Side-chain choices for a minibinder against a Cytophagales ACT domain

An exposed strand edge poses a mixed chemical problem: its backbone needs hydrogen-bond partners, while the side chains around it range from greasy to charged. The target, an ACT domain-containing protein from Cytophagales, presents such an edge beside a helix, and a 72-residue minibinder met it with its third strand and first helix. All structures and outcomes here were computed predictions about that interface, not measurements.

Target sequence: MNNSVTANEVTPATYRVVGFDRLRFVDDVTNAIPQDDTCRIVGLSFLADGVRVDGRLTVNIPDEGHRMKLDRQLRAIRGIVSVTQIN

Starting binder, the first incumbent: MPSSASLSIEDGLFVLRIYADGRYVEIRATSQATAVRRARAAARNLGIRVAIRESDDGGDVRVASPDEEVDQ

Predicted structure:
């Protein structure tokens, strides 16, 4: 029997994002989050050392559809090296 | 809701922290201008209203309410 796994999981997700340092990198990361009533950035913590940006982005994500979209959008940012969901 | 912002120097890096409405922004950068610019951009995108003032002798950062005038 296949139980449906369509239930909403409103759980904060934390992503580690690594990429090449550039002026608008942080803007592009924050703009990747769908700015609707259901997705919300809880916080971010980024280190920009002139070569690389290494940071963590925590978001409230209402369902797996939004999670998959965010993952795709983050990976599409110009200069991305890696995106890893930590929790 | 209390809000706060601070700029400090930790291990040779400028660290700008903003906390508001249960949300936060932390930027560590090799220059104050970079830390401020990136924190301001992030706060704007998160909807955090902040007034950040850079000074030559160190950061002077504060968070402003929507109705508060920002001092020069």
């Amino acid at each position: 029997m296949n139980n449906s796994v369509t239930a909403n999981e409103v759980t904060p997700a934390t992503y580690r994002v690594v990429g090449f340092d550039r002026l608008r990198f942080v803007d592009d990361v924050t703009n990747a989050i769908p700015q609707d009533d259901t997705c919300r950035i809880v916080g971010l913590s980024f280190l920009a050392d002139g070569v690389r940006v290494d940071g963590r982005l925590t978001v409230n994500i209402p369902d797996e559809g939004h999670r998959m979209k965010l993952d795709r959008q983050l990976r599409a940012i110009r200069g991305i090296v890696s995106v890893t969901q930590i929790n | 809701m209390p809000s706060s912002a601070s700029l400090s120097i930790e291990d040779g890096l400028f660290v700008l922290r903003i906390y508001a409405d249960g949300r936060y922004v932390e930027i560590r950068a090799t220059s104050q201008a970079t830390a401020v610019r990136r924190a301001r951009a992030a706060a704007r995108n998160l909807g955090i209203r902040v007034a950040i003032r850079e000074s030559d002798d160190g950061g002077d950062v504060r968070v402003a309410s929507p109705d508060e005038e920002v001092d020069q």

Per the model, A29->W with L46->W probably lowered affinity sharply. Binder A29, on the strand, had grazed target A48, and L46, on the helix, had rested against target I41. The candidate could not be placed reliably, so crowding by either tryptophan was only a possible cause.

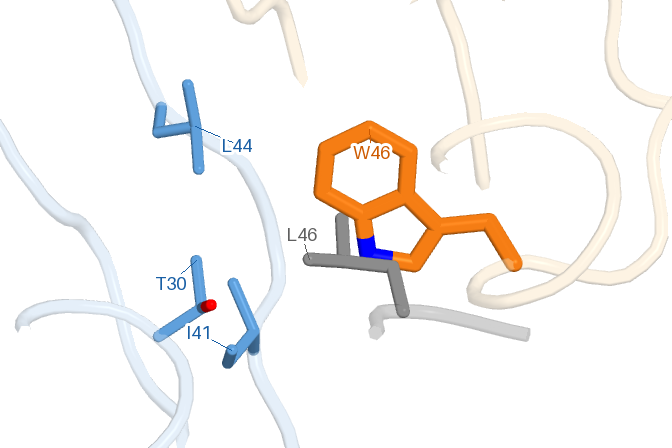
L46->W laid onto the earlier pose, with the old side chain gray, the new one orange, and target T30, I41 and L44 blue. Dashes in these pictures mark polar contacts in a single prediction; the description keeps to bonds found in a majority of the models.

With Y24->M and R38->D, affinity was estimated to be close to the incumbent's. On the strand, methionine kept the backbone hydrogen bonds to target V42 and L44 but lost tyrosine's packing. On the helix, aspartate gave up a salt bridge to target D21. New contacts, including binder I27 against target F46, may have compensated. Neither change was kept.

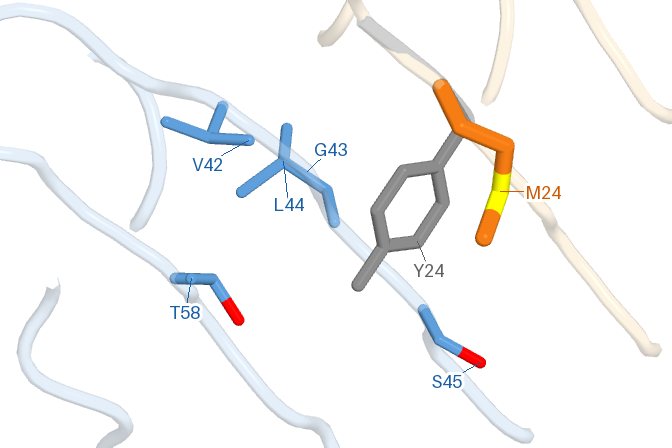
Y24->M beside target V42, G43 and L44.

The modeled complex suggested that Y24->L with L46->F greatly loosened binding. Leucine preserved only the backbone pairing at position 24. Phenylalanine touched target L44 as well as I41, while binder A42 lost its contact with L44, perhaps because the ring shifted the helix.

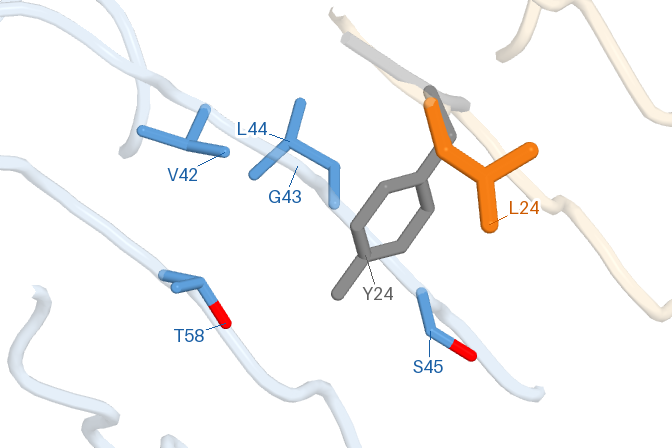
Y24->L beside target V42, G43 and L44.

R23->F with N45->H probably cost much affinity, according to the model. Strand position 23 moved its contact from target V42 to I41. On the helix, histidine lay against target T30 and N31 without asparagine's hydrogen bonds to target D27 and T30. Packing on target L44 also thinned, so several losses could have contributed.

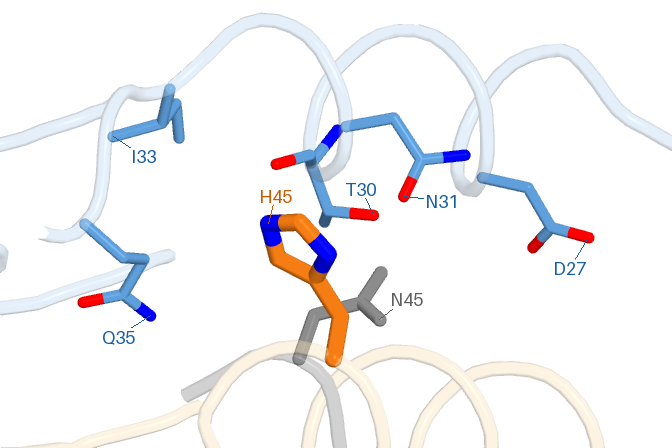
N45->H near target D27, T30 and N31.

The candidate carrying Y24->T and R38->H had about the incumbent's estimated affinity and was not adopted. Threonine held the strand pairing without tyrosine's packing, and histidine replaced the salt bridge to target D21 with a hydrogen bond, still touching target V26.

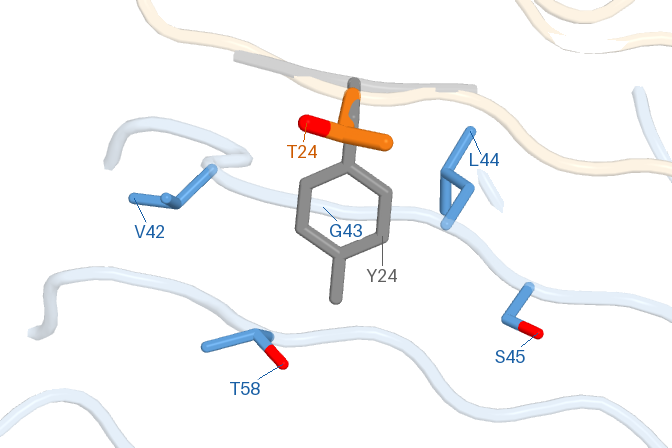
Y24->T beside target V42, G43 and L44.

Modeling suggested that R23->F with L46->Y loosened binding. Phenylalanine covered target I41 and V42, and tyrosine added a contact with target Q35. Binder Y24 and A42 came off target L44, though binder V25 met it. The rings seemed to rearrange the packing without improving the fit.

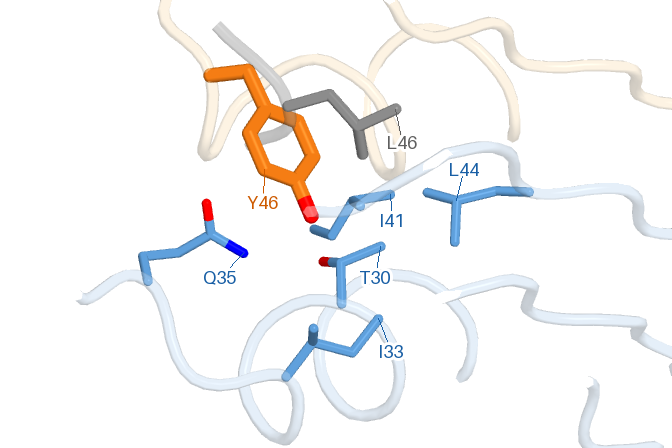
L46->Y near target Q35, I41 and L44.

Per the model, Y24->S with A41->S probably reduced affinity. Serine 24 kept the backbone bonds and shed the ring's packing, while helix position 41 turned a faint contact with target D27 into a hydrogen bond. That bond may not have repaid the cost of taking a hydroxyl out of water.

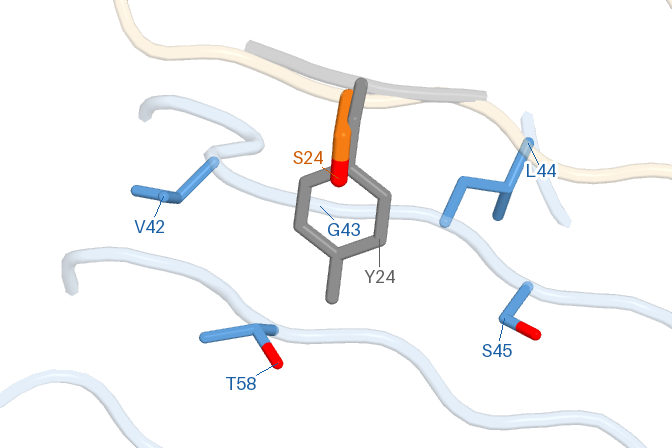
Y24->S beside target V42, G43 and L44.

Estimated affinity with Y24->G and R38->H was near that of the incumbent, which stayed. Histidine again hydrogen-bonded to target D21, and even glycine maintained the pairing with target V42 and L44. The match with the earlier threonine candidate implied that position 24 worked mainly through its backbone.

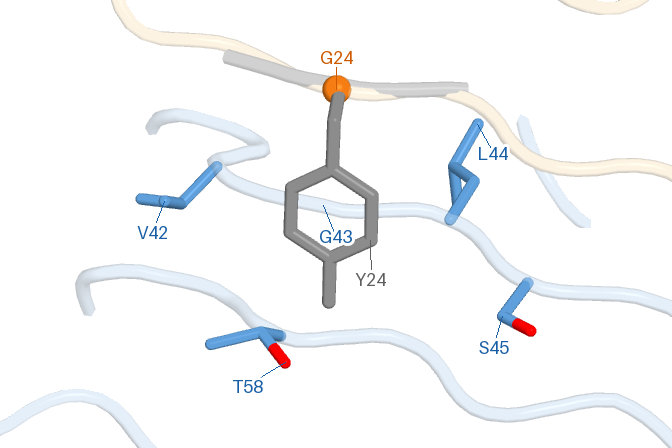
Y24->G beside target V42, G43 and L44.

The modeled complex indicated that Y24->T with E26->L tightened binding. At strand position 26, leucine lost glutamate's hydrogen bond to target S45 but still lay against it, and the backbone stayed paired with target L44 and F46. Threonine again kept only backbone bonds. Since it had appeared in a neutral pair, the likelier benefit was sparing a charge from partial burial. Both changes entered the incumbent.

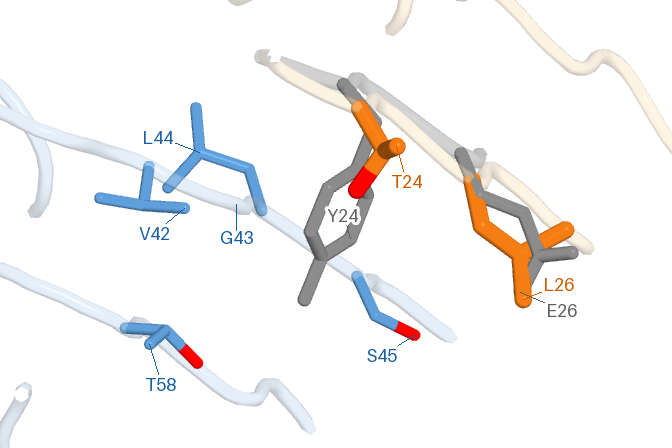
Y24->T and E26->L along target V42, G43, L44 and S45.

L26->F with R37->Y probably cut affinity severely, by the model's account. Phenylalanine made the same contacts as leucine, and tyrosine, on the helix, settled against target L23, which arginine had only brushed. Binder loop residue T30 lost its backbone hydrogen bond to target A48, hinting that the end of the pairing had frayed.

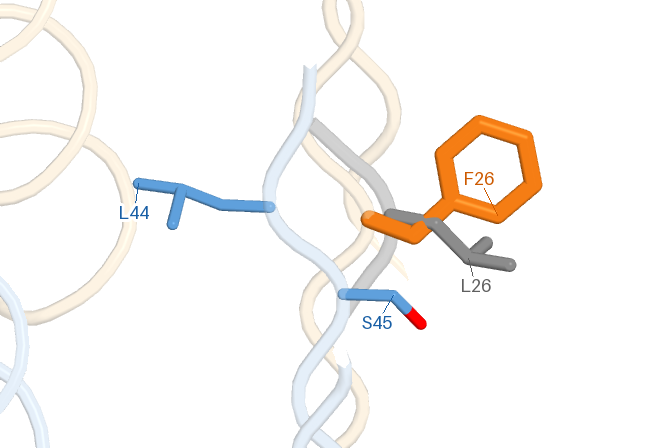
L26->F beside target L44 and S45.

The R28->G and A29->V candidate's affinity was estimated to be far below the incumbent's. Glycine retained the backbone bonds to target F46 and A48 but could not cover target L47, and valine, like alanine, hardly reached A48. Binder T30 again lost its bond to that residue. Lost packing and a floppier strand were plausible causes.

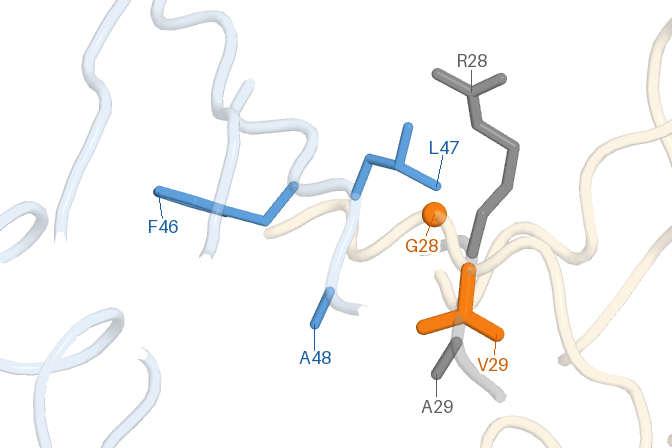
R28->G and A29->V opposite target F46, L47 and A48.

In the modeled complex, R38->D with N45->G tightened binding. Aspartate stayed against target V26, while binder R37 took over the salt bridge to target D21. Glycine surrendered the hydrogen bonds to target D27 and T30, but may have let the helix sit more comfortably. Neither change was tested alone, and both were carried forward.

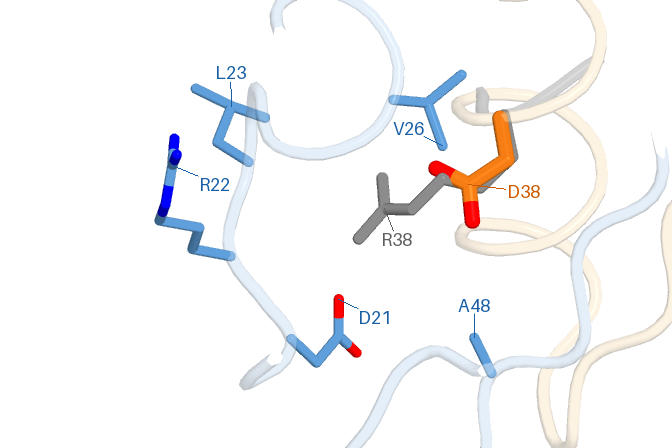
R38->D near target D21, R22, L23 and V26.

Per the model, M1->P with L26->E probably lowered affinity. Position 1, in a loop, had no lasting contact with the target in either form. Glutamate kept the backbone pairing but lost leucine's packing against target S45, making it the more likely cause.

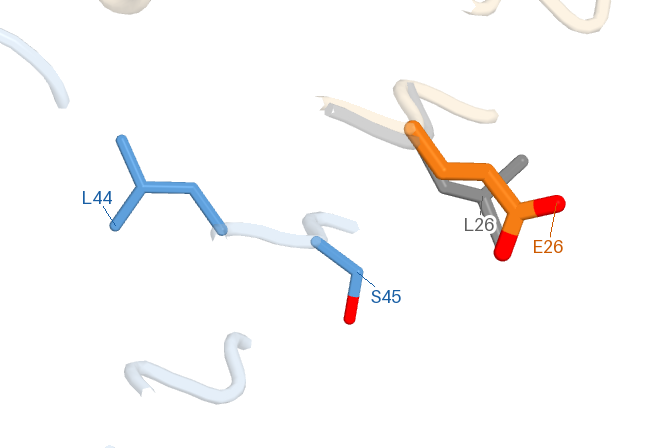
L26->E beside target L44 and S45.

With R23->V and R28->E, estimated affinity was about level with the incumbent's, and neither was retained. Valine removed a positive charge near target R40 but lost contact with target V42. Glutamate leaned on target L47 as arginine had, suggesting that the carbon stem at position 28 mattered more than its charge.

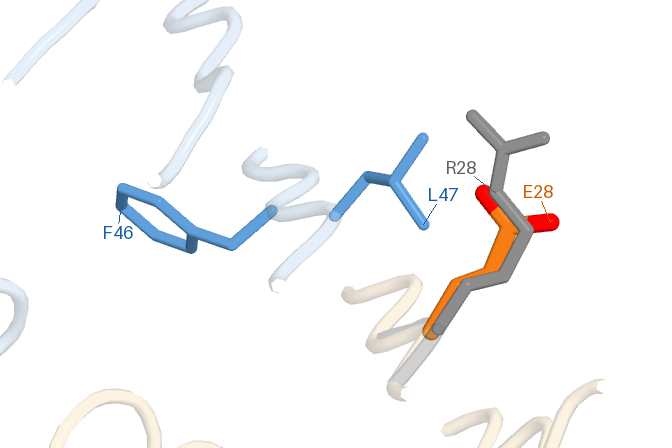
R28->E beside target F46 and L47.

The modeled complex suggested that L7->Y with G59->V strengthened binding, and both joined the incumbent. These positions, on the binder's first and fifth strands, had no steady target contact before or after. Binder L13 regained a contact with target L47, but the contacts did not otherwise explain the result. Tyrosine and valine both suit strands and might have steadied the binder's sheet.

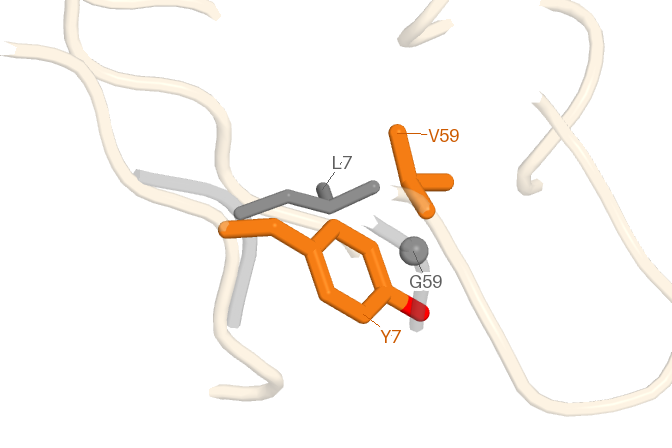
L7->Y and G59->V, with no target residue near enough to draw.

L26->E with G45->Y probably weakened affinity, according to the model. Glutamate once more gave up the packing on target S45. Tyrosine reached target T30, I33, Q35 and I41 and hydrogen-bonded to the I33 backbone, where glycine had offered little. These additions did not rescue the pair, and tyrosine's own effect remained unresolved.

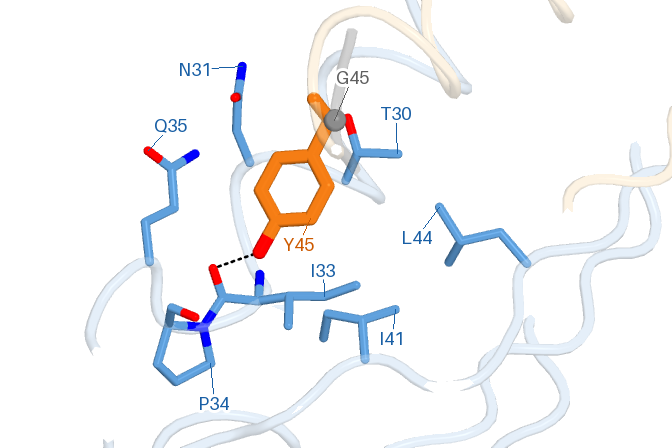
G45->Y among target T30, I33, Q35 and I41.

Affinity with R37->F and G45->T was estimated to be lower than the incumbent's. Phenylalanine still met target L23 but could not form the salt bridge to target D21. Threonine hydrogen-bonded to target T30, while binder A41 came away from target V26. Either the lost charge pair or a nudged helix could have been responsible.

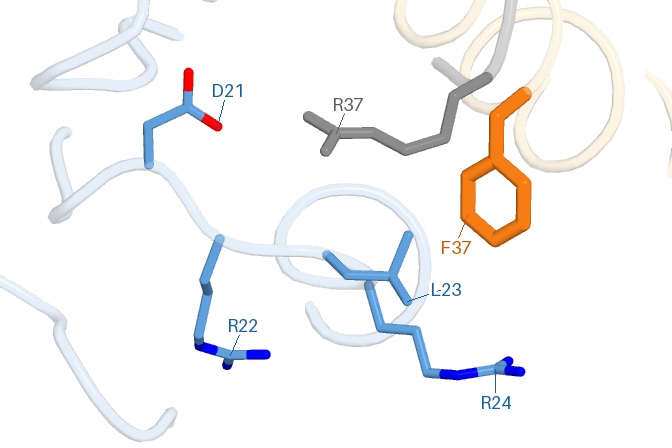
R37->F near target D21, R22 and L23.

The best design overall combined Y24->T, E26->L, R38->D, N45->G, L7->Y and G59->V. It was predicted to bind far better than the start, with a confidently modeled interface.

Its sequence: MPSSASYSIEDGLFVLRIYADGRTVLIRATSQATAVRDARAAARGLGIRVAIRESDDGVDVRVASPDEEVDQ

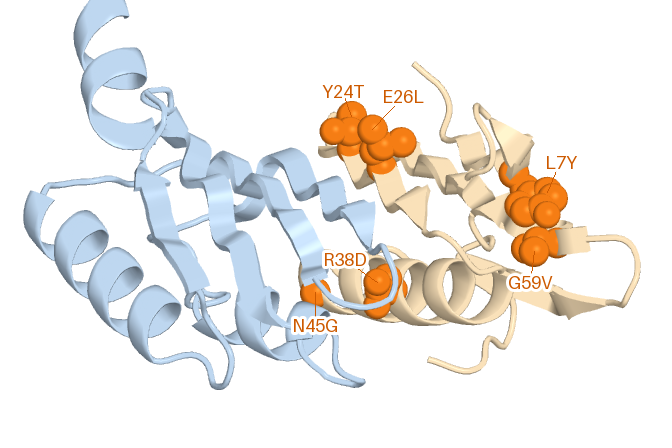
The whole final complex, with the target pale blue, the binder pale orange, and side chains that differ from the start as orange spheres.

The predictions favored an interface built on backbone pairing from binder positions 24, 26, 28 and 30 to target V42, L44, F46 and A48. Position 24 could do without a large side chain. Position 26 did best with leucine over target S45, and position 28 with a side chain of either charge long enough to reach target L47. Binder L13, I27 and L46 supplied nonpolar cover for target L47, F46, I41 and L44.

On the binder's helix, the favored arrangement paired R37 with target D21 and R44 with target D27, set D38 and A41 against target V26, and left glycine at 45. The predictions argued against aromatic residues at 46 or 37, glutamate or phenylalanine at 26, glycine at 28, larger residues at 29 and serine at 41, although each warning came from paired changes. Added side-chain hydrogen bonds were an unreliable guide to predicted affinity.